Biochemist: Which surface of the target, a YdhG-like domain-containing protein from Bacteroidota, does this 63-residue minibinder cover?

Target: MLNPLESFYFGKEEPIRSCLLTLRELILKQNSRMTAEWKYGMPFFYFKGKMYCYLWIHKKHGHPYIGIANGNKLDHPALLAEKRARMKILLIDPNKDLEVEMIENILQQALNL

Starting binder: MTEKEKKEIIEEIDDILELAMKYADPEKVLEKLKKKYKNSDPEIVMHLDWVDDPFYDLGLVDK

Predicted complex (target, then binder):
């Protein structure tokens, strides 16, 4: 049986599944102390014992996104708050090549929040 | 309050919320928890405020 995190990733259809798996790898790569957790039925990532980011699928767009826990402290044109009070999201188009440098730039800025 | 006590309360809050997601009305439970802890340690208050955003993502609260 798959644990909930494995079930989340491998239960998705392509290209969503590969996109999410790549995003997970990019997030974990940012620091060796990054850990993955299953919270509220979502894959969360913790850094230094605090919520750092999470992965989800946008209802309207159907696209994966990275939610930045302290996203309100970042001012980047690709980050969207929508109706969130503290978090911002980075939408990822799973049908295009990932903008790895931009994604990692945002993730690196978030490590210092 | 001690760091151990805060951690235990936050874990209990998350357990209650995850049970509410399965068996109850998670939006109402979250609001009750916010009222219960509104004058408690700032870390507990902030945790409950943070839950709003993933709950919004999940479609469990309206904003």
């Amino acid at each position: 049986m798959l644990n909930p995190l494995e079930s989340f990733y491998f239960g998705k259809e392509e290209p969503i599944r590969s996109c999410l798996l790549t995003l997970r790898e990019l997030i974990l790569k940012q620091n060796s102390r990054m850990t993955a957790e299953w919270k509220y039925g979502m894959p969360f990532f913790y850094f230094k014992g605090k919520m750092y980011c999470y992965l989800w699928i946008h209802k309207k767009h159907g696209h994966p996104y990275i939610g930045i826990a302290n996203g309100n402290k970042l001012d980047h044109p690709a980050l969207l708050a929508e109706k969130r009070a503290r978090m911002k999201i980075l939408l990822i188009d799973p049908n295009k090549d990932l903008e790895v440098e931009m994604i990692e730039n945002i993730l690196q800025q978030a490590l210092n929040l | 309050m001690t760091e151990k006590e805060k951690k235990e309360i936050i874990e209990e809050i998350d357990d209650i919320l995850e049970l509410a997601m399965k068996y109850a009305d998670p939006e109402k439970v979250l609001e009750k928890l916010k009222k219960k802890y509104k004058n408690s340690d700032p870390e507990i208050v902030m945790h409950l405020d943070w839950v709003d955003d993933p709950f919004y993502d999940l479609g469990l609260v309206d904003k």

Structural biologist: It covers several strands and their adjoining loops. Binder helix 1 lies against target Lys39 and Tyr40, while helix 3 crosses aromatic and methionine side chains to reach the target's basic loop around Arg84. The structures and all effects on binding are computed, not measured.

Biochemist: What happens in the first trial, with D49A, F55W and K63E?

Structural biologist: Predicted affinity is far lower. Originally, binder Asp49 forms a salt bridge with target Arg86, binder Phe55 meets target Tyr40, and binder Lys63 touches target Lys83. The variant cannot be placed reliably, and no single change can be blamed. The starting design remains the current lead.

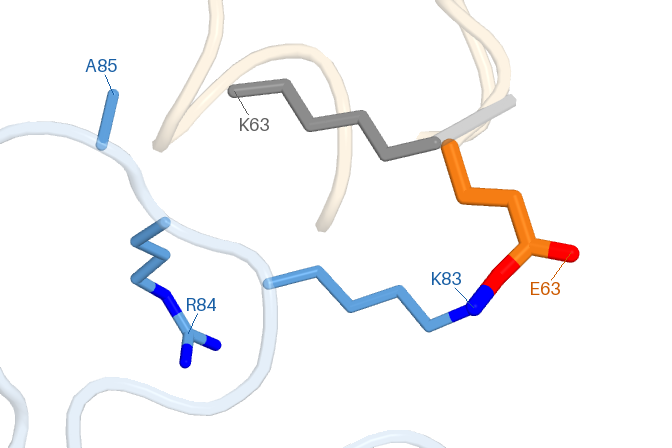
K63E near target Lys83, Arg84 and Ala85, with the old side chain gray, the new one orange and target residues blue. In every panel, a dashed line is a polar contact in that particular model; only those that persist from model to model count as bonds in the text.

Biochemist: And M21R, in helix 1?

Structural biologist: It brings a large predicted loss. The methionine rests against target Tyr40, and with arginine no dependable binding mode emerges. That contact alone doesn't explain the drop.

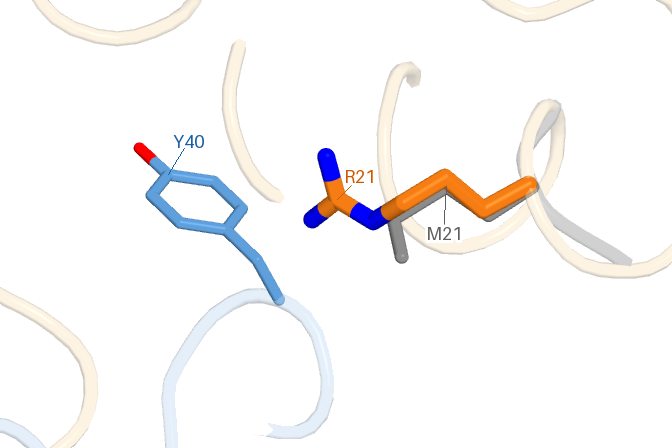
M21R beside target Tyr40, with the variant overlaid on the earlier pose.

Biochemist: What about D53F, in helix 3?

Structural biologist: It is computed to be strongly unfavorable. The aspartate hydrogen-bonds to the backbone of target Ala85, Arg86 and Met87. Phenylalanine cannot make those bonds, which probably explains why the complex becomes uncertain.

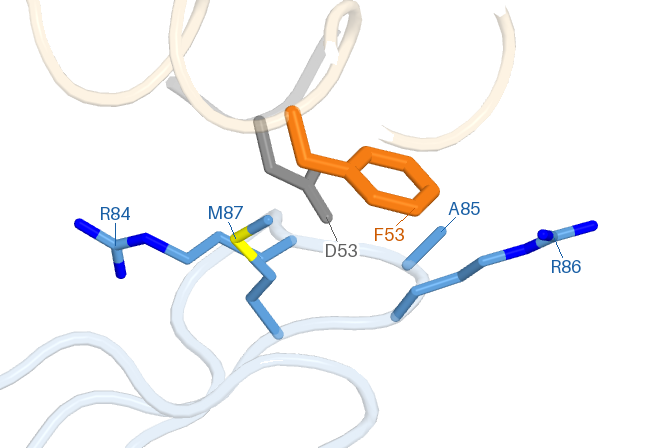
D53F with target Arg84, Ala85, Arg86 and Met87.

Biochemist: How does D14A, in helix 1, fare?

Structural biologist: It underperforms in silico. Alanine still touches target Tyr40 but gives up the hydrogen bond to it and the salt bridge to target Lys39. New packing against that tyrosine by binder Leu17 and Val51 apparently doesn't compensate.

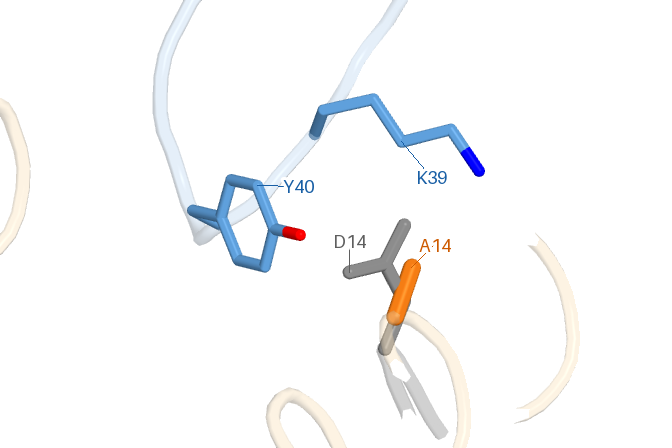
D14A beside target Lys39 and Tyr40.

Biochemist: Suppose E18N, D57E and L58R come together?

Structural biologist: Predicted affinity falls steeply, and the binder's placement is unclear. In the current lead, Glu18 hydrogen-bonds to the backbone of target Tyr40. Binder Asp57 bonds to target Tyr54, Tyr65 and Arg84, and binder Leu58 nestles among target Tyr40, Met42 and Trp56. Disturbing any of these could be responsible.

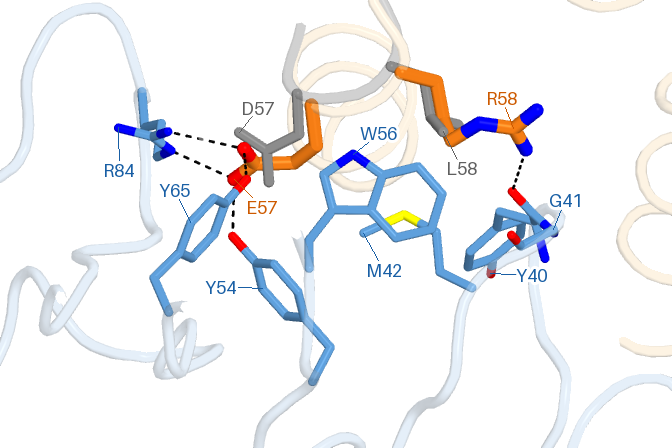
D57E and L58R among target Tyr40, Met42, Tyr54, Trp56, Tyr65 and Arg84.

Biochemist: What does G59D do, in the loop after helix 3?

Structural biologist: It underperforms badly in silico, with no convincing arrangement on the target. The glycine has no consistent target partner, so contacts don't explain this. Perhaps the loop needs glycine's backbone freedom.

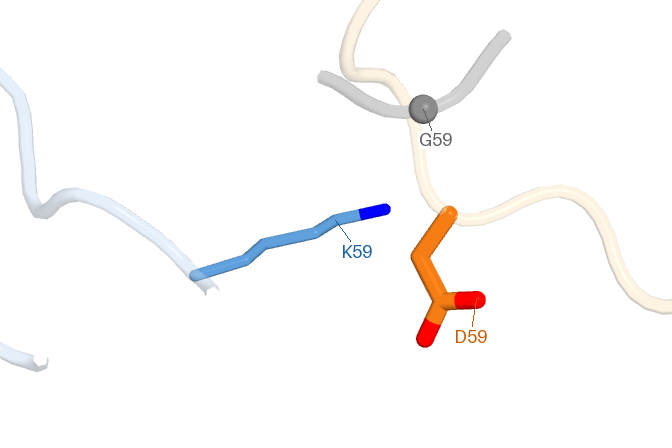
G59D near target Lys59, with the variant overlaid on the earlier pose.

Biochemist: And K63R, at the binder's C-terminus?

Structural biologist: Predicted affinity is higher, and this becomes the current lead. Like lysine, arginine lies against target Lys83 and bonds to it through its own backbone. It also adds a hydrogen bond to that residue's backbone, plausibly securing the binder's tail.

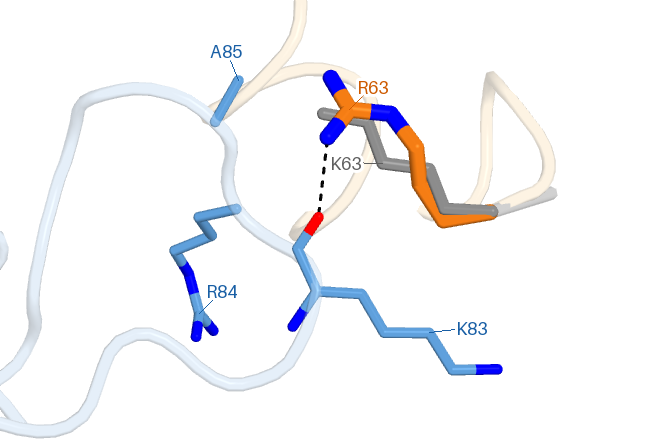
K63R beside target Lys83, Arg84 and Ala85.

Biochemist: With K63R carried forward, what comes of D53R?

Structural biologist: A large predicted loss, leaving no trustworthy complex. Like phenylalanine, arginine probably cannot replace aspartate's bonds to the target backbone, and it brings positive charge to an already basic loop.

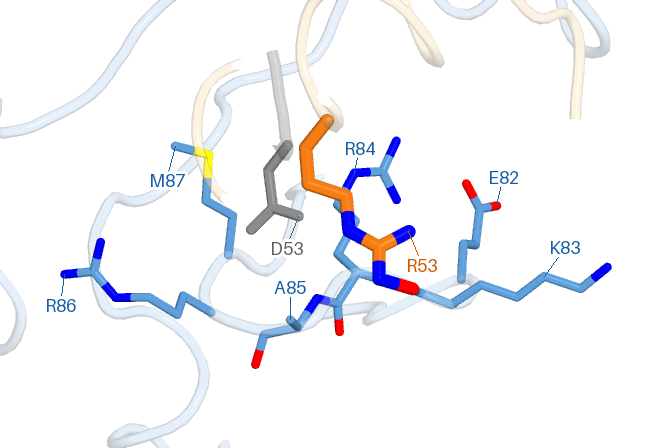
D53R alongside target residues Glu82 through Met87.

Biochemist: How about L58F, at the end of helix 3?

Structural biologist: It is computed to be highly unfavorable. Leucine fits against target Tyr40, Met42 and Trp56, whereas this variant has no well-defined placement. Both side chains are hydrophobic, so size or shape seems to matter.

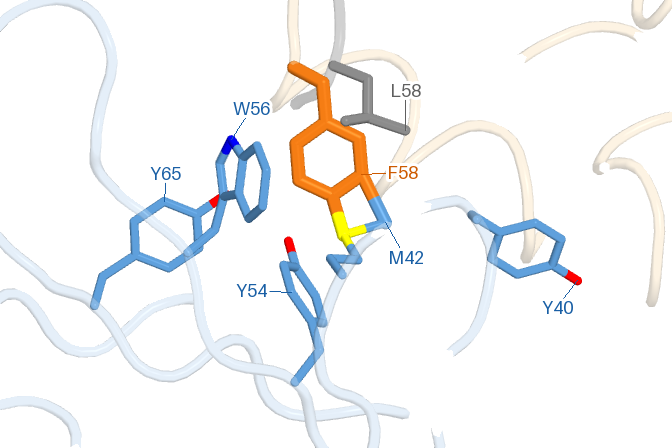
L58F among target Tyr40, Met42, Tyr54, Trp56 and Tyr65.

Biochemist: What is the outcome for D14E?

Structural biologist: Predicted affinity is lower. Glutamate keeps the salt bridge to target Lys39 but leaves target Tyr40 to hydrogen-bond with target Tyr46. Hydrogen bonds from binder His47 and the backbone of binder Arg63 also disappear. Taken with D14A, this suggests that aspartate's bond to target Tyr40 matters more than charge alone.

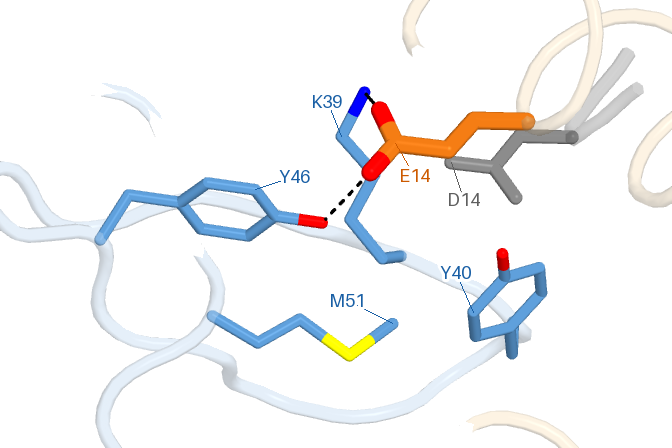
D14E with target Lys39, Tyr40, Tyr46 and Met51.

Biochemist: And L58E?

Structural biologist: It greatly underperforms in silico, and the binding geometry becomes doubtful. Putting a carboxylate in leucine's place against target Met42 and Trp56 is likely costly, since charged groups prefer water.

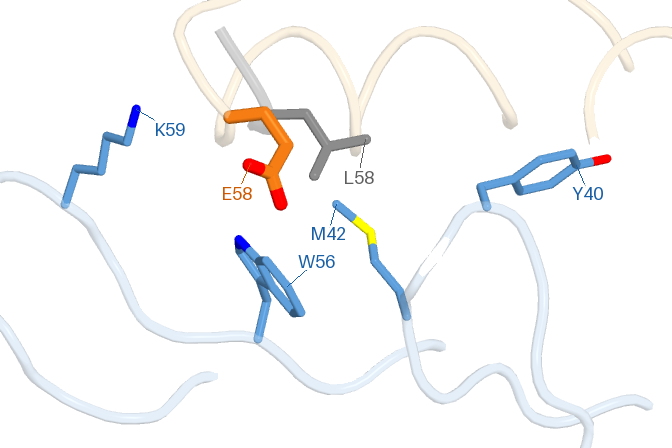
L58E near target Tyr40, Met42, Trp56 and Lys59.

Biochemist: What of D49E, W50Y and L58F, all in helix 3?

Structural biologist: Together they give a large predicted loss. Binder Glu49 retains the salt bridge to target Arg86. Tyrosine loses the tryptophan's contacts with target Met51 and Ala69 but hydrogen-bonds to target Asn70. Binder Phe58 touches target Met42 and Trp56 without reaching Tyr40. L58F is a suspect, given its result alone, though the others may contribute.

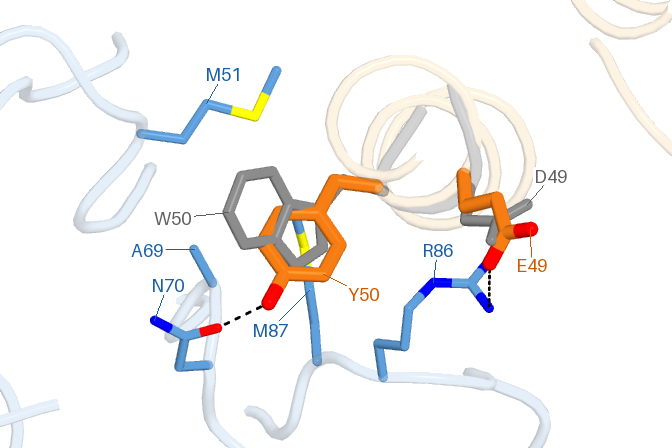
W50Y and D49E with target Met51, Ala69, Asn70, Arg86 and Met87.

Biochemist: How do M21K, H47I and G59D perform?

Structural biologist: Predicted affinity is much lower, and the binder sits differently. Lysine loses methionine's contact with target Tyr40, while isoleucine, in helix 3, trades histidine's hydrogen bond to that tyrosine for packing. Glycine grazes target Lys59, but aspartate finds no lasting partner. G59D, unfavorable alone, could account for the drop.

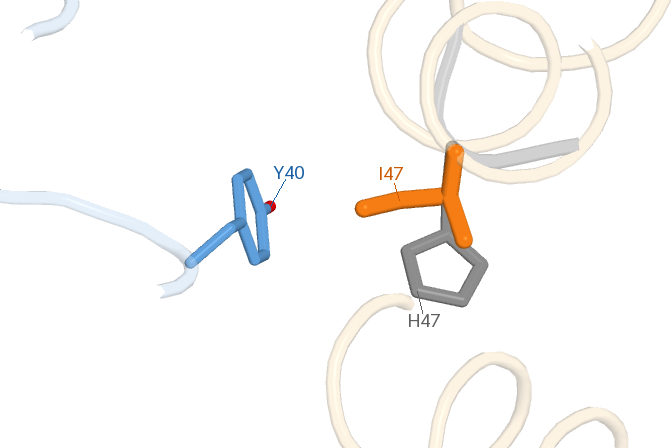
H47I beside target Tyr40, with the old binder overlaid on the new pose.

Biochemist: And the trial with I10L, W50F and V51I?

Structural biologist: Predicted affinity is essentially unchanged, so the current lead stays. Binder position 10, in helix 1, has no persistent target contact either way. Phenylalanine preserves tryptophan's packing with target Met51, Arg86 and Met87 but drops its bond to the target Ala69 backbone. Binder Ile51 meets target Tyr40 more fully, while binder Glu43 loses its salt bridge to target Lys50. These effects may be small or may cancel.

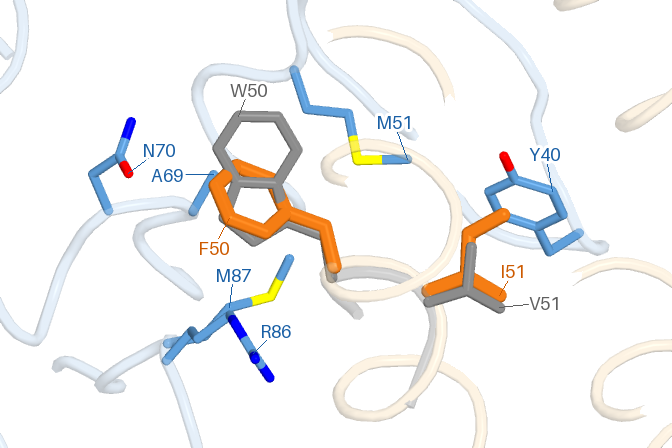
W50F and V51I among target Tyr40, Met51, Ala69, Asn70, Arg86 and Met87.

Biochemist: What follows from Y56W, in helix 3?

Structural biologist: It outperforms the current lead in silico and replaces it. Tyrosine lies along target Lys83 and Arg84, and tryptophan extends that contact to target Glu82. The broader ring probably helps by covering more of the loop.

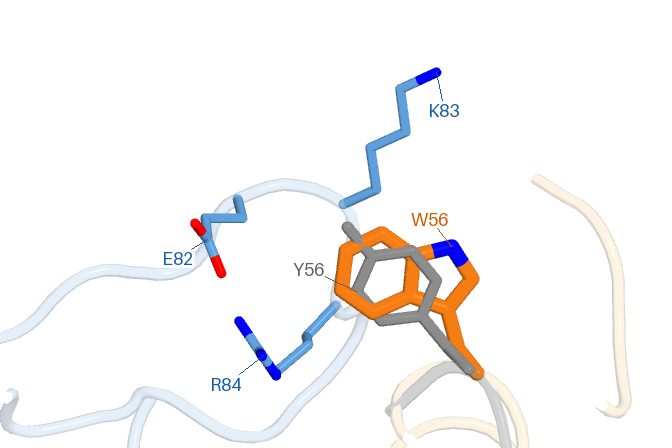
Y56W against target Glu82, Lys83 and Arg84.

Biochemist: On top of K63R and Y56W, what do M21R, W50K and P54I do?

Structural biologist: They produce a large predicted gain and are kept. Binder Arg21 maintains contact with target Tyr40. Binder Lys50 runs along target Ala69, Arg86 and Met87, hydrogen-bonding to target Asn70 instead of Ala69. Like proline, binder Ile54 touches target Phe44 and Met87, but it exchanges target Met42 for Tyr40 and Met51. Removing proline may also steady helix 3.

Elsewhere, binder Leu17 and Val51 settle against target Tyr40, binder His47 meets target Met51, and binder Asp14 loses its salt bridge. No change can be credited individually, and M21R's large predicted loss by itself suggests that context matters.

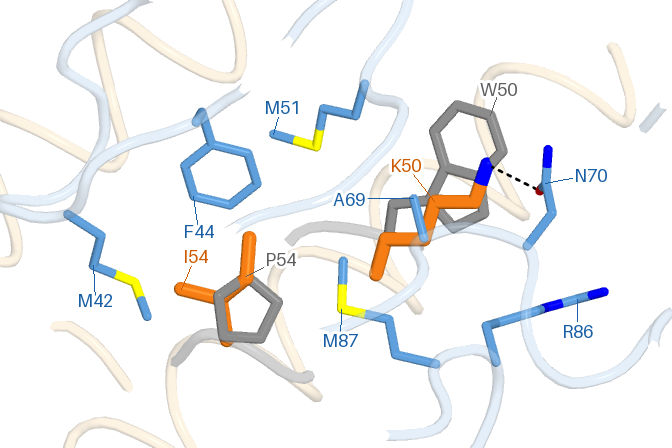
W50K and P54I with target Met42, Phe44, Met51, Ala69, Asn70, Arg86 and Met87.

Biochemist: Which design is best overall?

Structural biologist: That one, carrying M21R, W50K, P54I, Y56W and K63R. Its interface is confidently modelled, and its predicted affinity is far above the starting design's.

Final binder: MTEKEKKEIIEEIDDILELARKYADPEKVLEKLKKKYKNSDPEIVMHLDKVDDIFWDLGLVDR

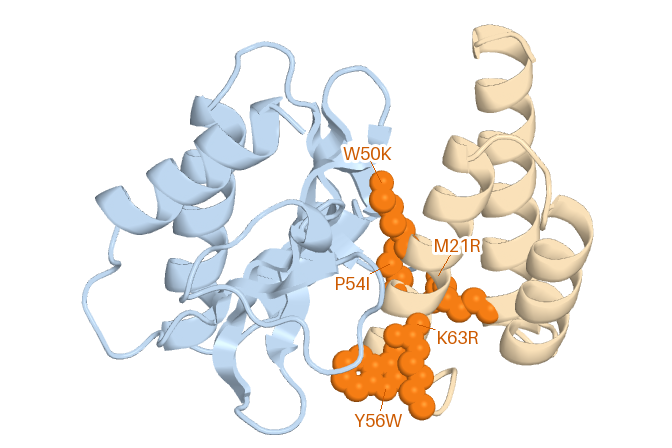
The final complex, with the target pale blue, the binder pale orange and side chains that differ from the start as orange spheres.

Biochemist: So what does this target want from a binder?

Structural biologist: The predictions favor aspartate at binder position 53 for the backbone of target Ala85 through Met87, aspartate at 14 for target Tyr40, and leucine at 58 for target Met42 and Trp56. Around target Lys83, they prefer binder Trp56 and Arg63. Binder Ile54 on the hydrophobic strands is favored as a set with binder Lys50 and Arg21. Binder Glu18, Asp49 and Asp57 supply further polar contacts, though none is tested alone.

They argue against bulky or positive residues at binder position 53, aromatic or charged ones at 58, shortening or lengthening the side chain at 14, and aspartate in place of glycine at 59.